# Side-chain changes in a minibinder against a DUF5678 domain-containing protein

The surface covered by the binder begins at an extended strand near the target's N-terminus, crosses a helix bearing methionine, phenylalanine and leucine side chains, and reaches a mixed polar and nonpolar region toward the C-terminus. The target is a DUF5678 domain-containing protein from Acidobacteriota, and the sequence used may be a single domain of it. The 93-residue minibinder pairs its own strand with that of the target and lays two helices across the remaining surface. All structures and binding effects described here come from prediction, and none has been measured.

Target sequence: MKPQVIIEEQKMTPEMARVFEQGRRNLFWFSENAERLGVYKHHRGRYVAAAGGELFVADTPEEVERLAHEKFPDEMPHVRYIPREKRYRIYAS

Starting binder sequence: EFTFTAFRGPLSPEDERAQAKELRKFLREVTRTWRDLFYEDAKRRLRRKVAEDPELAMTEEELEEETRAEVEEELREQRKNMLRWMMKALRAQ

Co-folded model of the target and the binder:
């Protein structure tokens, strides 16, 4: 019995390309809608997911991805941590 | 015209790790332009925050440094998420 592992260079398969494009589209949707949805006002310190033209929010990345997948199981969501307010340093010139 | 190294056939656990490594490298290449989008979003939010808070003052250099750090973290998280999805898509062929 001879195992046959073949190593080749290839382009994205159609399925890979679909997944990549879904992720990109959800990223763009988030970028265009985050302000309107008050993401940085209401959800700091939490994770958000964008999928299917909707926003999901949870305290962990695993949970927010699960919420998005429950409703849009075949989409690659855009998942992002929303940074907490933090103290910015001020530099004297 | 990006390509990646693909392993086909009955993969050992070592082969699976090698596939993930190659796909991770590929994802860094194909998502390079996402940095600009993340950067613009993060910078816009930070500029607005500085404009709205009379106690905040940041030099342009401070703002750019903070923006880049946030973007790199967000890119790392998104690429990790994308890797899982792309591995699934690759196996489905």
């Amino acid at each position: 019995m001879k195992p046959q592992v073949i190593i080749e260079e290839q382009k994205m398969t159609p399925e890979m390309a679909r997944v990549f494009e879904q992720g990109r589209r959800n990223l763009f949707w988030f970028s265009e809608n985050a302000e309107r949805l008050g993401v940085y006002k209401h959800h700091r310190g939490r994770y958000v997911a964008a999928a299917g033209g909707e926003l999901f929010v949870a305290d962990t990345p695993e949970e927010v991805e699960r919420l998005a997948h429950e409703k849009f199981p075949d989409e690659m969501p855009h998942v992002r941590y929303i940074p907490r307010e933090k103290r910015y340093r001020i530099y004297a010139s | 015209e990006f390509t990646f190294t693909a392993f086909r056939g009955p993969l050992s656990p070592e082969d699976e790790r090698a596939q993930a490594k190659e796909l991770r490298k590929f994802l860094r290449e194909v998502t390079r332009t996402w940095r600009d989008l993340f950067y613009e979003d993060a910078k816009r939010r930070l500029r607005r925050k500085v404009a709205e808070d009379p106690e905040l003052a940041m030099t342009e250099e401070e703002l750019e440094e903070e923006t880049r750090a946030e973007v790199e973290e967000e890119l790392r998280e998104q690429r990790k998420n994308m890797l899982r999805w792309m591995m699934k898509a690759l196996r489905a062929q």

Each design is made from the best design so far and compared with it.

## Trp85Tyr

Replacing Trp85 with tyrosine in the binder's second helix is expected to help. The tryptophan lies against target Val19, His69, Glu75, Met76 and Pro77. Tyrosine keeps these neighbours except Glu75 and forms hydrogen bonds with target Glu65 and His69. A ring tipped with a hydroxyl plausibly suits this boundary between nonpolar and polar surface, at least while those partners are within reach. The change is carried forward.

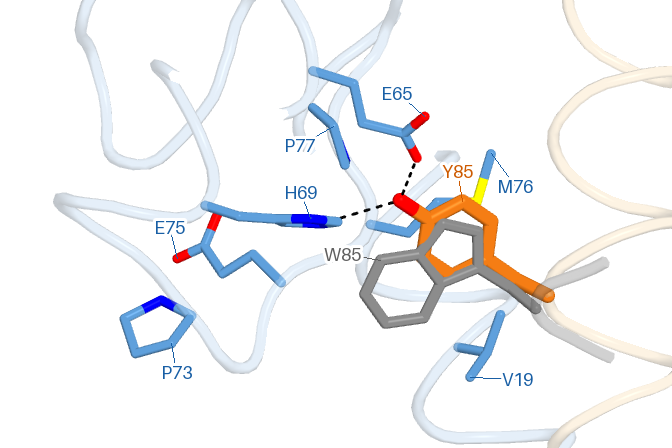
Trp85Tyr, with the old side chain in gray, the new one in orange and target residues, including Val19, Glu65, His69 and Met76, in blue. These views use one predicted model apiece and draw its polar contacts as dashes; the description keeps to bonds found in a majority of the models.

## Ala57Glu and Leu90Tyr

Together, Ala57Glu and Leu90Tyr are expected to make little difference, and neither is kept. Binder position 57, in a loop, has no lasting contact with the target as either residue. In the second helix, Tyr90 rests on target Met16 just as leucine does, so the larger ring finds no additional partner.

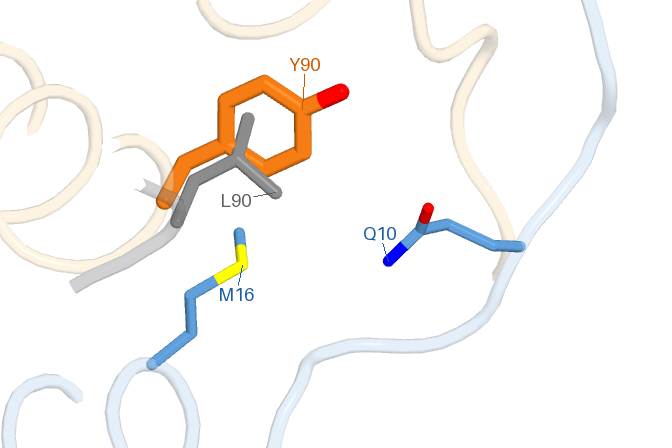
Leu90Tyr beside target Gln10 and Met16.

## Arg8Tyr and Ala57Tyr

Predicted binding stays about level with Arg8Tyr and Ala57Tyr, and the pair is set aside. In the binder's strand, Tyr8 preserves the backbone hydrogen bond to target Ile6 and a hydrogen bond to Gln10, but gives up arginine's salt bridge with Glu8. The loop residue Tyr57 only grazes target Arg89, Ile90 and Tyr91. The salt bridge may be dispensable, although the two changes could also offset each other.

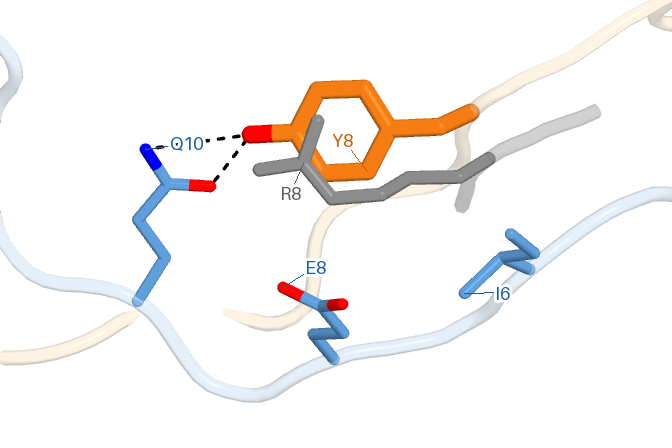
Arg8Tyr with target Ile6, Glu8 and Gln10.

## Phe4His

The strand change Phe4His is expected to hurt, so phenylalanine stays. Phe4 pairs its backbone with target Gln10 and fits against Gln10, Lys11 and Met16, whereas histidine retains only a faint contact with Lys11. The binder shifts, and its Thr3 and Thr5 lose their hydrogen bonds to target Glu9. New contacts from binder Leu23 and Leu27 to the target helix do not make up the difference. The smaller, more polar ring probably anchors the strand less well beside the methionine.

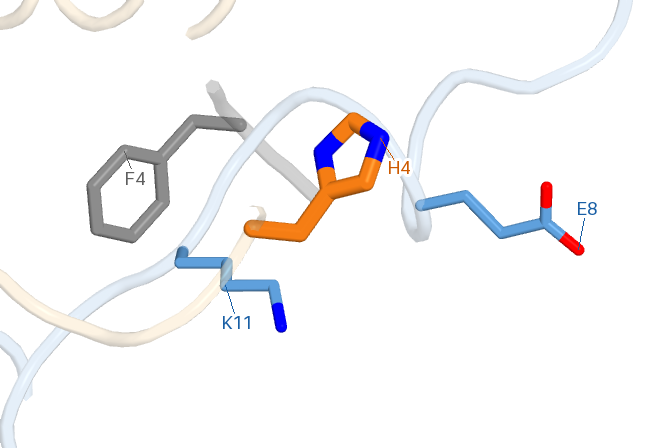
Phe4His near target Glu8 and Lys11, with the old binder laid onto the new pose.

## Leu37Val

Little effect is expected from Leu37Val in the binder's first helix, and it is not retained. Both side chains reach target Phe28, and binder Val30 gains a contact with target Met12. A shorter aliphatic residue appears sufficient here.

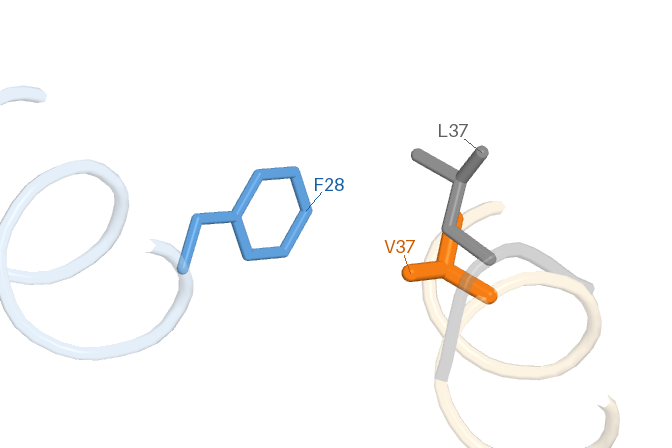
Leu37Val next to target Phe28.

## Phe2Glu

Phe2Glu is expected to be neutral and is not carried forward. Near the binder's N-terminus, phenylalanine only brushes target Lys11, and glutamate is similarly loose beside Gln10 and Lys11. The new negative charge forms no steady salt bridge with the lysine, a reminder that nearby opposite charges need not pair.

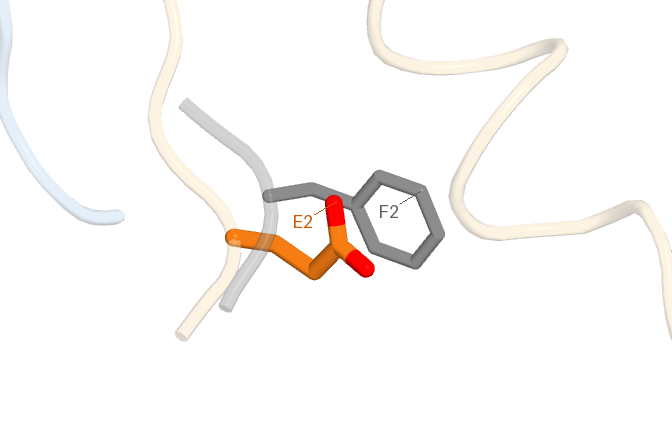
Phe2Glu, with no target residue close enough to be drawn.

## Leu23Phe and Met82Trp

Combining Leu23Phe with Met82Trp is expected neither to help nor to hurt, and both are dropped. In the binder's first helix, Phe23 loses leucine's marginal contact with target Met16. In the second, Trp82 adds target Val19 and Gly23 to methionine's partners, Phe20 and Met76. Around it, binder Leu27 gains contact with target Phe20 while binder Thr31 and Trp34 lose it. The added bulk seems to redistribute the packing without improving it.

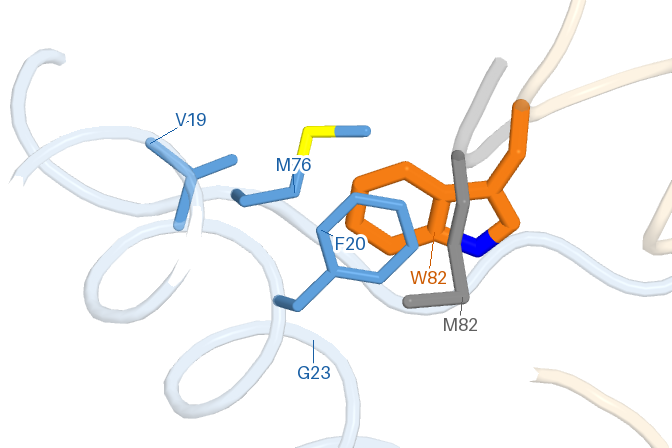
Met82Trp among target Val19, Phe20, Gly23 and Met76.

## Ala6Ile

In the binder's strand, Ala6Ile is expected to help, and it joins the best design so far. The backbone hydrogen bond with target Glu8 persists, while the side chain's contact moves from target Gln10 to Glu8. Binder Phe2 gains a backbone hydrogen bond with target Met12, and binder Phe26 reaches target Met16, although binder Thr3 lets go of target Glu9 and Gln10. Residues branched at the β-carbon favor an extended backbone, so isoleucine may work by steadying the paired strand.

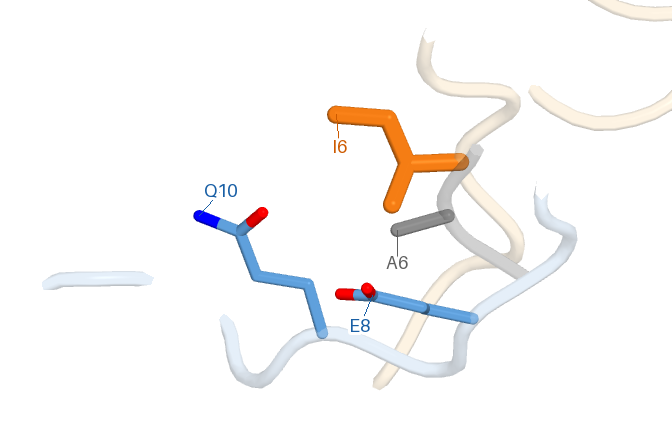
Ala6Ile opposite target Glu8 and Gln10.

## Phe26Leu and Leu27Val

The design carrying Phe26Leu and Leu27Val is expected to hurt binding and is discarded. Both changes shrink side chains in the binder's first helix. Leu26 still meets target Met12 and Phe20 but no longer Met16, and Val27 remains against Phe20. In the second helix, binder Asn81 loses its hydrogen bond to the backbone of target Val79, and binder Tyr85 parts from target Val19. Trimming adjacent residues may loosen this hydrophobic cluster, but the design does not separate their effects.

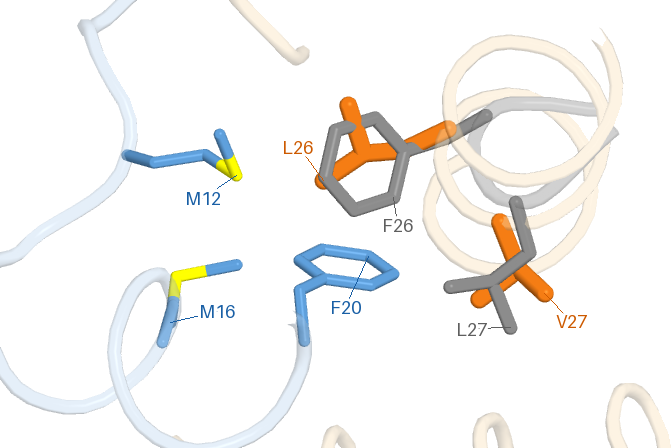
Phe26Leu and Leu27Val with target Met12, Met16 and Phe20.

## Tyr85Trp

Restoring tryptophan through Tyr85Trp is expected to leave binding much the same, so tyrosine remains. In the best design so far, Tyr85 touches target Val19, Phe20 and Met76 and no longer makes its earlier hydrogen bonds. Tryptophan covers the same residues along with target Met16. Tyrosine's advantage thus seems to depend on context, with either ring serving when the contacts are nonpolar.

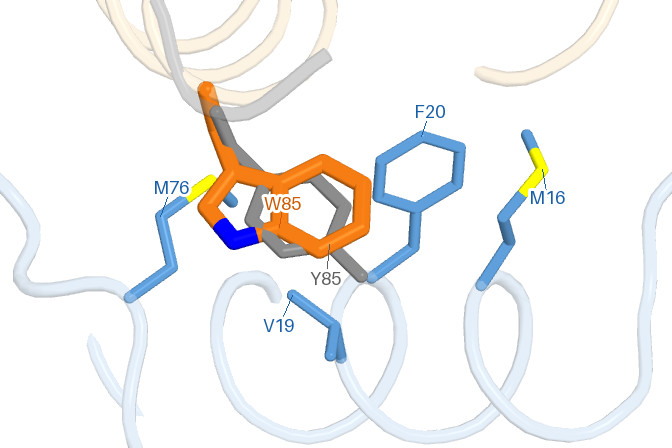
Tyr85Trp among target Met16, Val19, Phe20 and Met76.

## Ile6Val

No appreciable change is expected from Ile6Val, and isoleucine is kept. Valine maintains the backbone pairing with target Glu8, while its side chain leans on target Gln10. Alanine also touches Gln10, so the choice of neighbour is unlikely to be decisive. The result fits the idea that β-branching, common to valine and isoleucine, is the useful property.

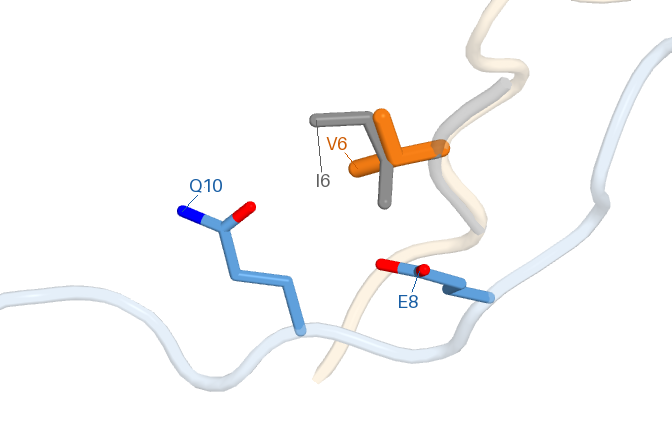
Ile6Val opposite target Glu8 and Gln10.

## Phe7Tyr

With Phe7Tyr, expected binding is essentially unaltered, and the change is left behind. Either ring extends from the binder's strand onto target Val5 and Ile7. These aliphatic side chains offer the added hydroxyl no hydrogen bond, but they appear to tolerate it.

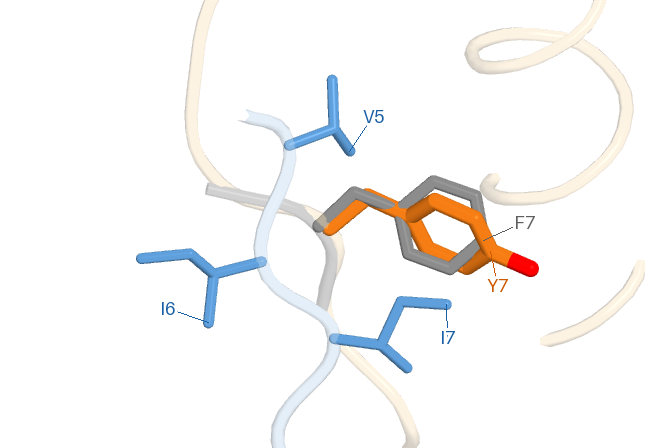
Phe7Tyr alongside target Val5, Ile6 and Ile7.

## Arg8Met and Phe26Leu

Arg8Met and Phe26Leu are expected to have little joint effect, and neither is adopted. Met8 keeps the backbone bond to target Ile6 but loses arginine's interactions with Glu8 and Gln10. Leu26 makes no steady contact where phenylalanine meets target Met12, Met16 and Phe20, and binder Thr5 loses its bond to target Glu9. The contacts do not explain why these losses cost so little. The result does suggest that the earlier penalty involves Leu27Val, alone or together with Phe26Leu.

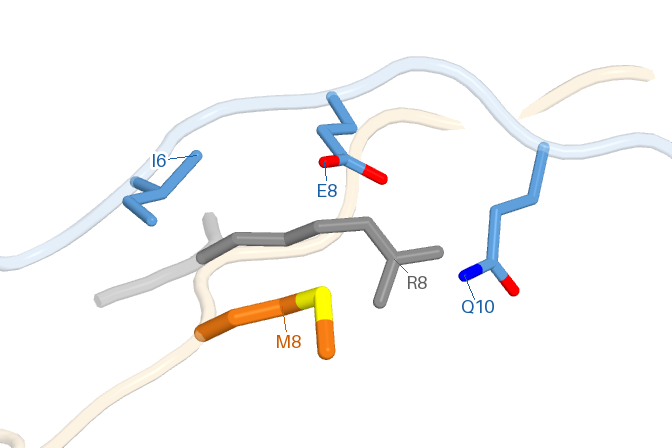
Arg8Met with target Ile6, Glu8 and Gln10.

## Arg45Asn

Arg45Asn, in the binder's first helix, is expected to hurt and is rejected. Arginine lies along target Ser31 and donates a hydrogen bond to its backbone, whereas asparagine scarcely reaches it. Contacts also lapse between binder Phe38 and target Arg24, binder Asp41 and target Phe28, and binder Glu74 and target Leu27. Because asparagine can also donate hydrogen bonds, the likely shortfall is length, perhaps compounded by the loss of positive charge near target Glu32.

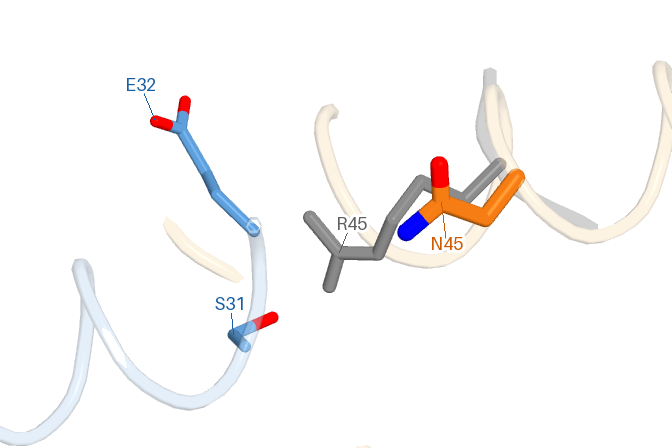
Arg45Asn near target Ser31 and Glu32.

## Glu66Ile

The expected effect of Glu66Ile is negligible, and glutamate stays in the binder's second helix. Both residues sit against target Tyr88, so that contact apparently needs no charge. Elsewhere, gains and losses seem to balance, as when binder Phe38 trades target Arg24 for Ser31.

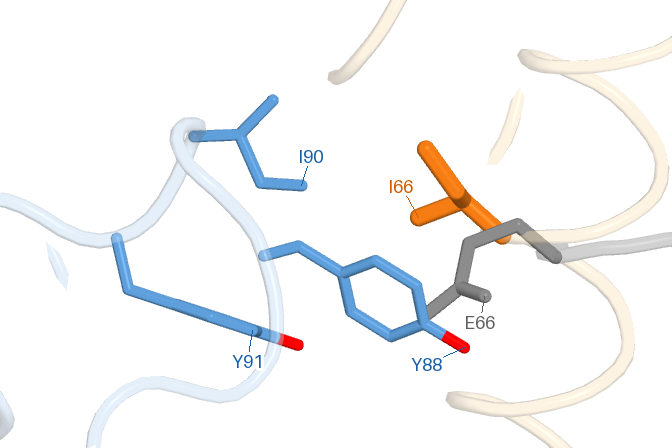
Glu66Ile beside target Tyr88, Ile90 and Tyr91.

## Trp34Met and Gln78Tyr

Made together, Trp34Met and Gln78Tyr are expected to help, and both are carried forward. In the binder's first helix, Met34 preserves tryptophan's contact with target Arg24. In the second, Gln78 touches target Leu27 and hydrogen-bonds to target His78 and the backbone of Gly23. Tyr78 instead bonds to the backbone of target Phe20 and spreads over Gly23, Arg24 and Leu27. Binder Val30, Arg45 and Glu70 also gain contacts with target Phe20, Glu32 and Arg89, respectively.

Glycine leaves an open patch on a helix that a flat ring can cover, and a slimmer, flexible methionine nearby may make room for that ring. This is an inference, however, and neither change can be credited alone.

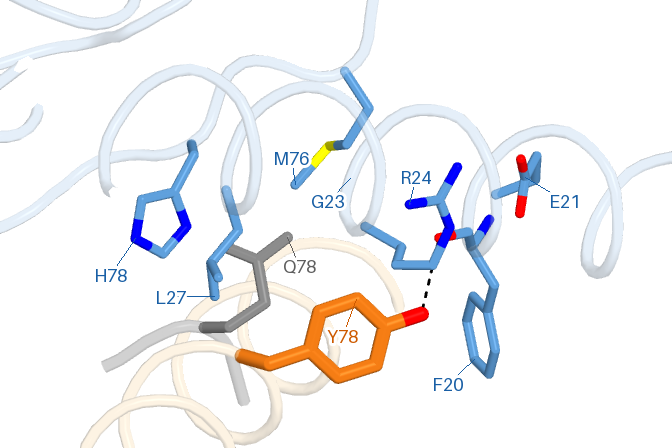
Gln78Tyr with target residues including Phe20, Gly23, Arg24, Leu27 and His78.

## Ala69Val and Glu77His

In the binder's second helix, Ala69Val and Glu77His are expected to hurt severely, and neither is kept. Ala69 lightly touches target Arg89 and Glu77 rests against target Arg80, but neither replacement holds a steady contact. The binder shifts, losing the distant backbone bond between its Phe2 and target Met12 and the contact between its Phe26 and target Met16. Removing an acid beside an arginine may contribute, as may valine's poor fit to helical geometry, but the two effects cannot be separated.

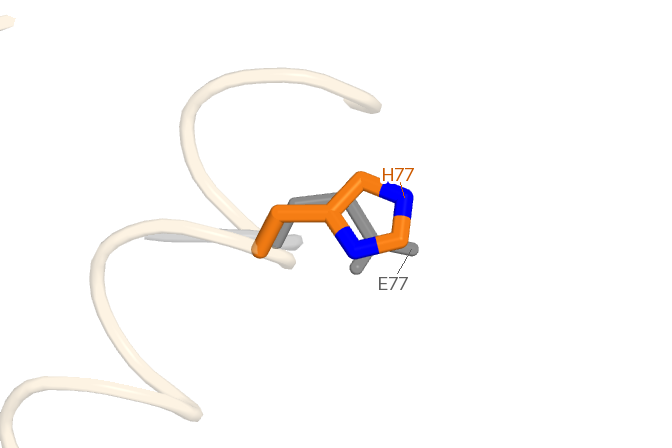
Glu77His, with the old binder laid onto the new pose and no target residue close enough to be drawn.

## Ala6Ile, Trp34Met, Gln78Tyr and Trp85Tyr combined

The best design overall carries Ala6Ile, Trp34Met, Gln78Tyr and Trp85Tyr. It is predicted to bind far better than the starting design, and its interface is modelled with confidence.

Final binder sequence: EFTFTIFRGPLSPEDERAQAKELRKFLREVTRTMRDLFYEDAKRRLRRKVAEDPELAMTEEELEEETRAEVEEELREYRKNMLRYMMKALRAQ

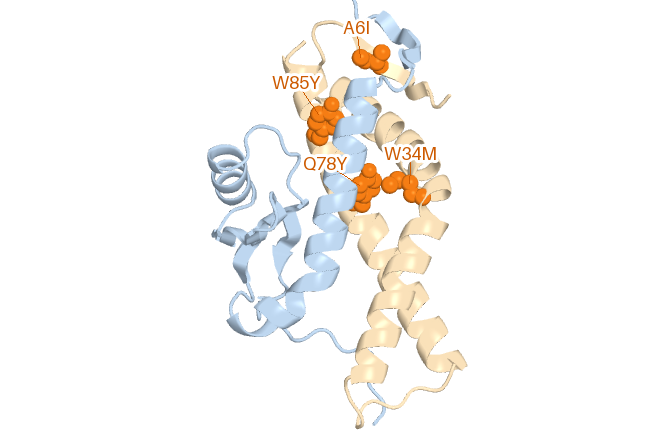
The whole final complex, with the target in pale blue, the binder in pale orange and the side chains that differ from the start as orange spheres.

The predictions favor a binder strand that pairs with the target backbone from Ile6 to Met12. On that strand, they favor phenylalanine over histidine at position 4 and a β-branched residue at position 6. Position 7 accepts phenylalanine or tyrosine, while positions 2 and 8 appear more permissive.

Against the target helix, the favored surface is largely hydrophobic. Binder Phe26, Leu27, Val30, Met82 and Met86 gather around target Phe20, joined by tyrosine or, in some contexts, tryptophan at position 85. Binder Tyr78 covers target Gly23 and is favored in combination with Met34. Beyond this core, the modelled interface relies on long, charged side chains: binder Arg45 reaches target Ser31 and Glu32, and glutamates of the second helix face target Arg80, Arg87 and Arg89, although binder Glu66 is replaceable where tested.

The predictions argue against histidine at binder position 4, shortening Arg45 to asparagine, shrinking positions 26 and 27 together and, above all, combining Ala69Val with Glu77His. Larger aromatic residues at binder positions 23, 82 and 90 bring no expected gain in the combinations tried.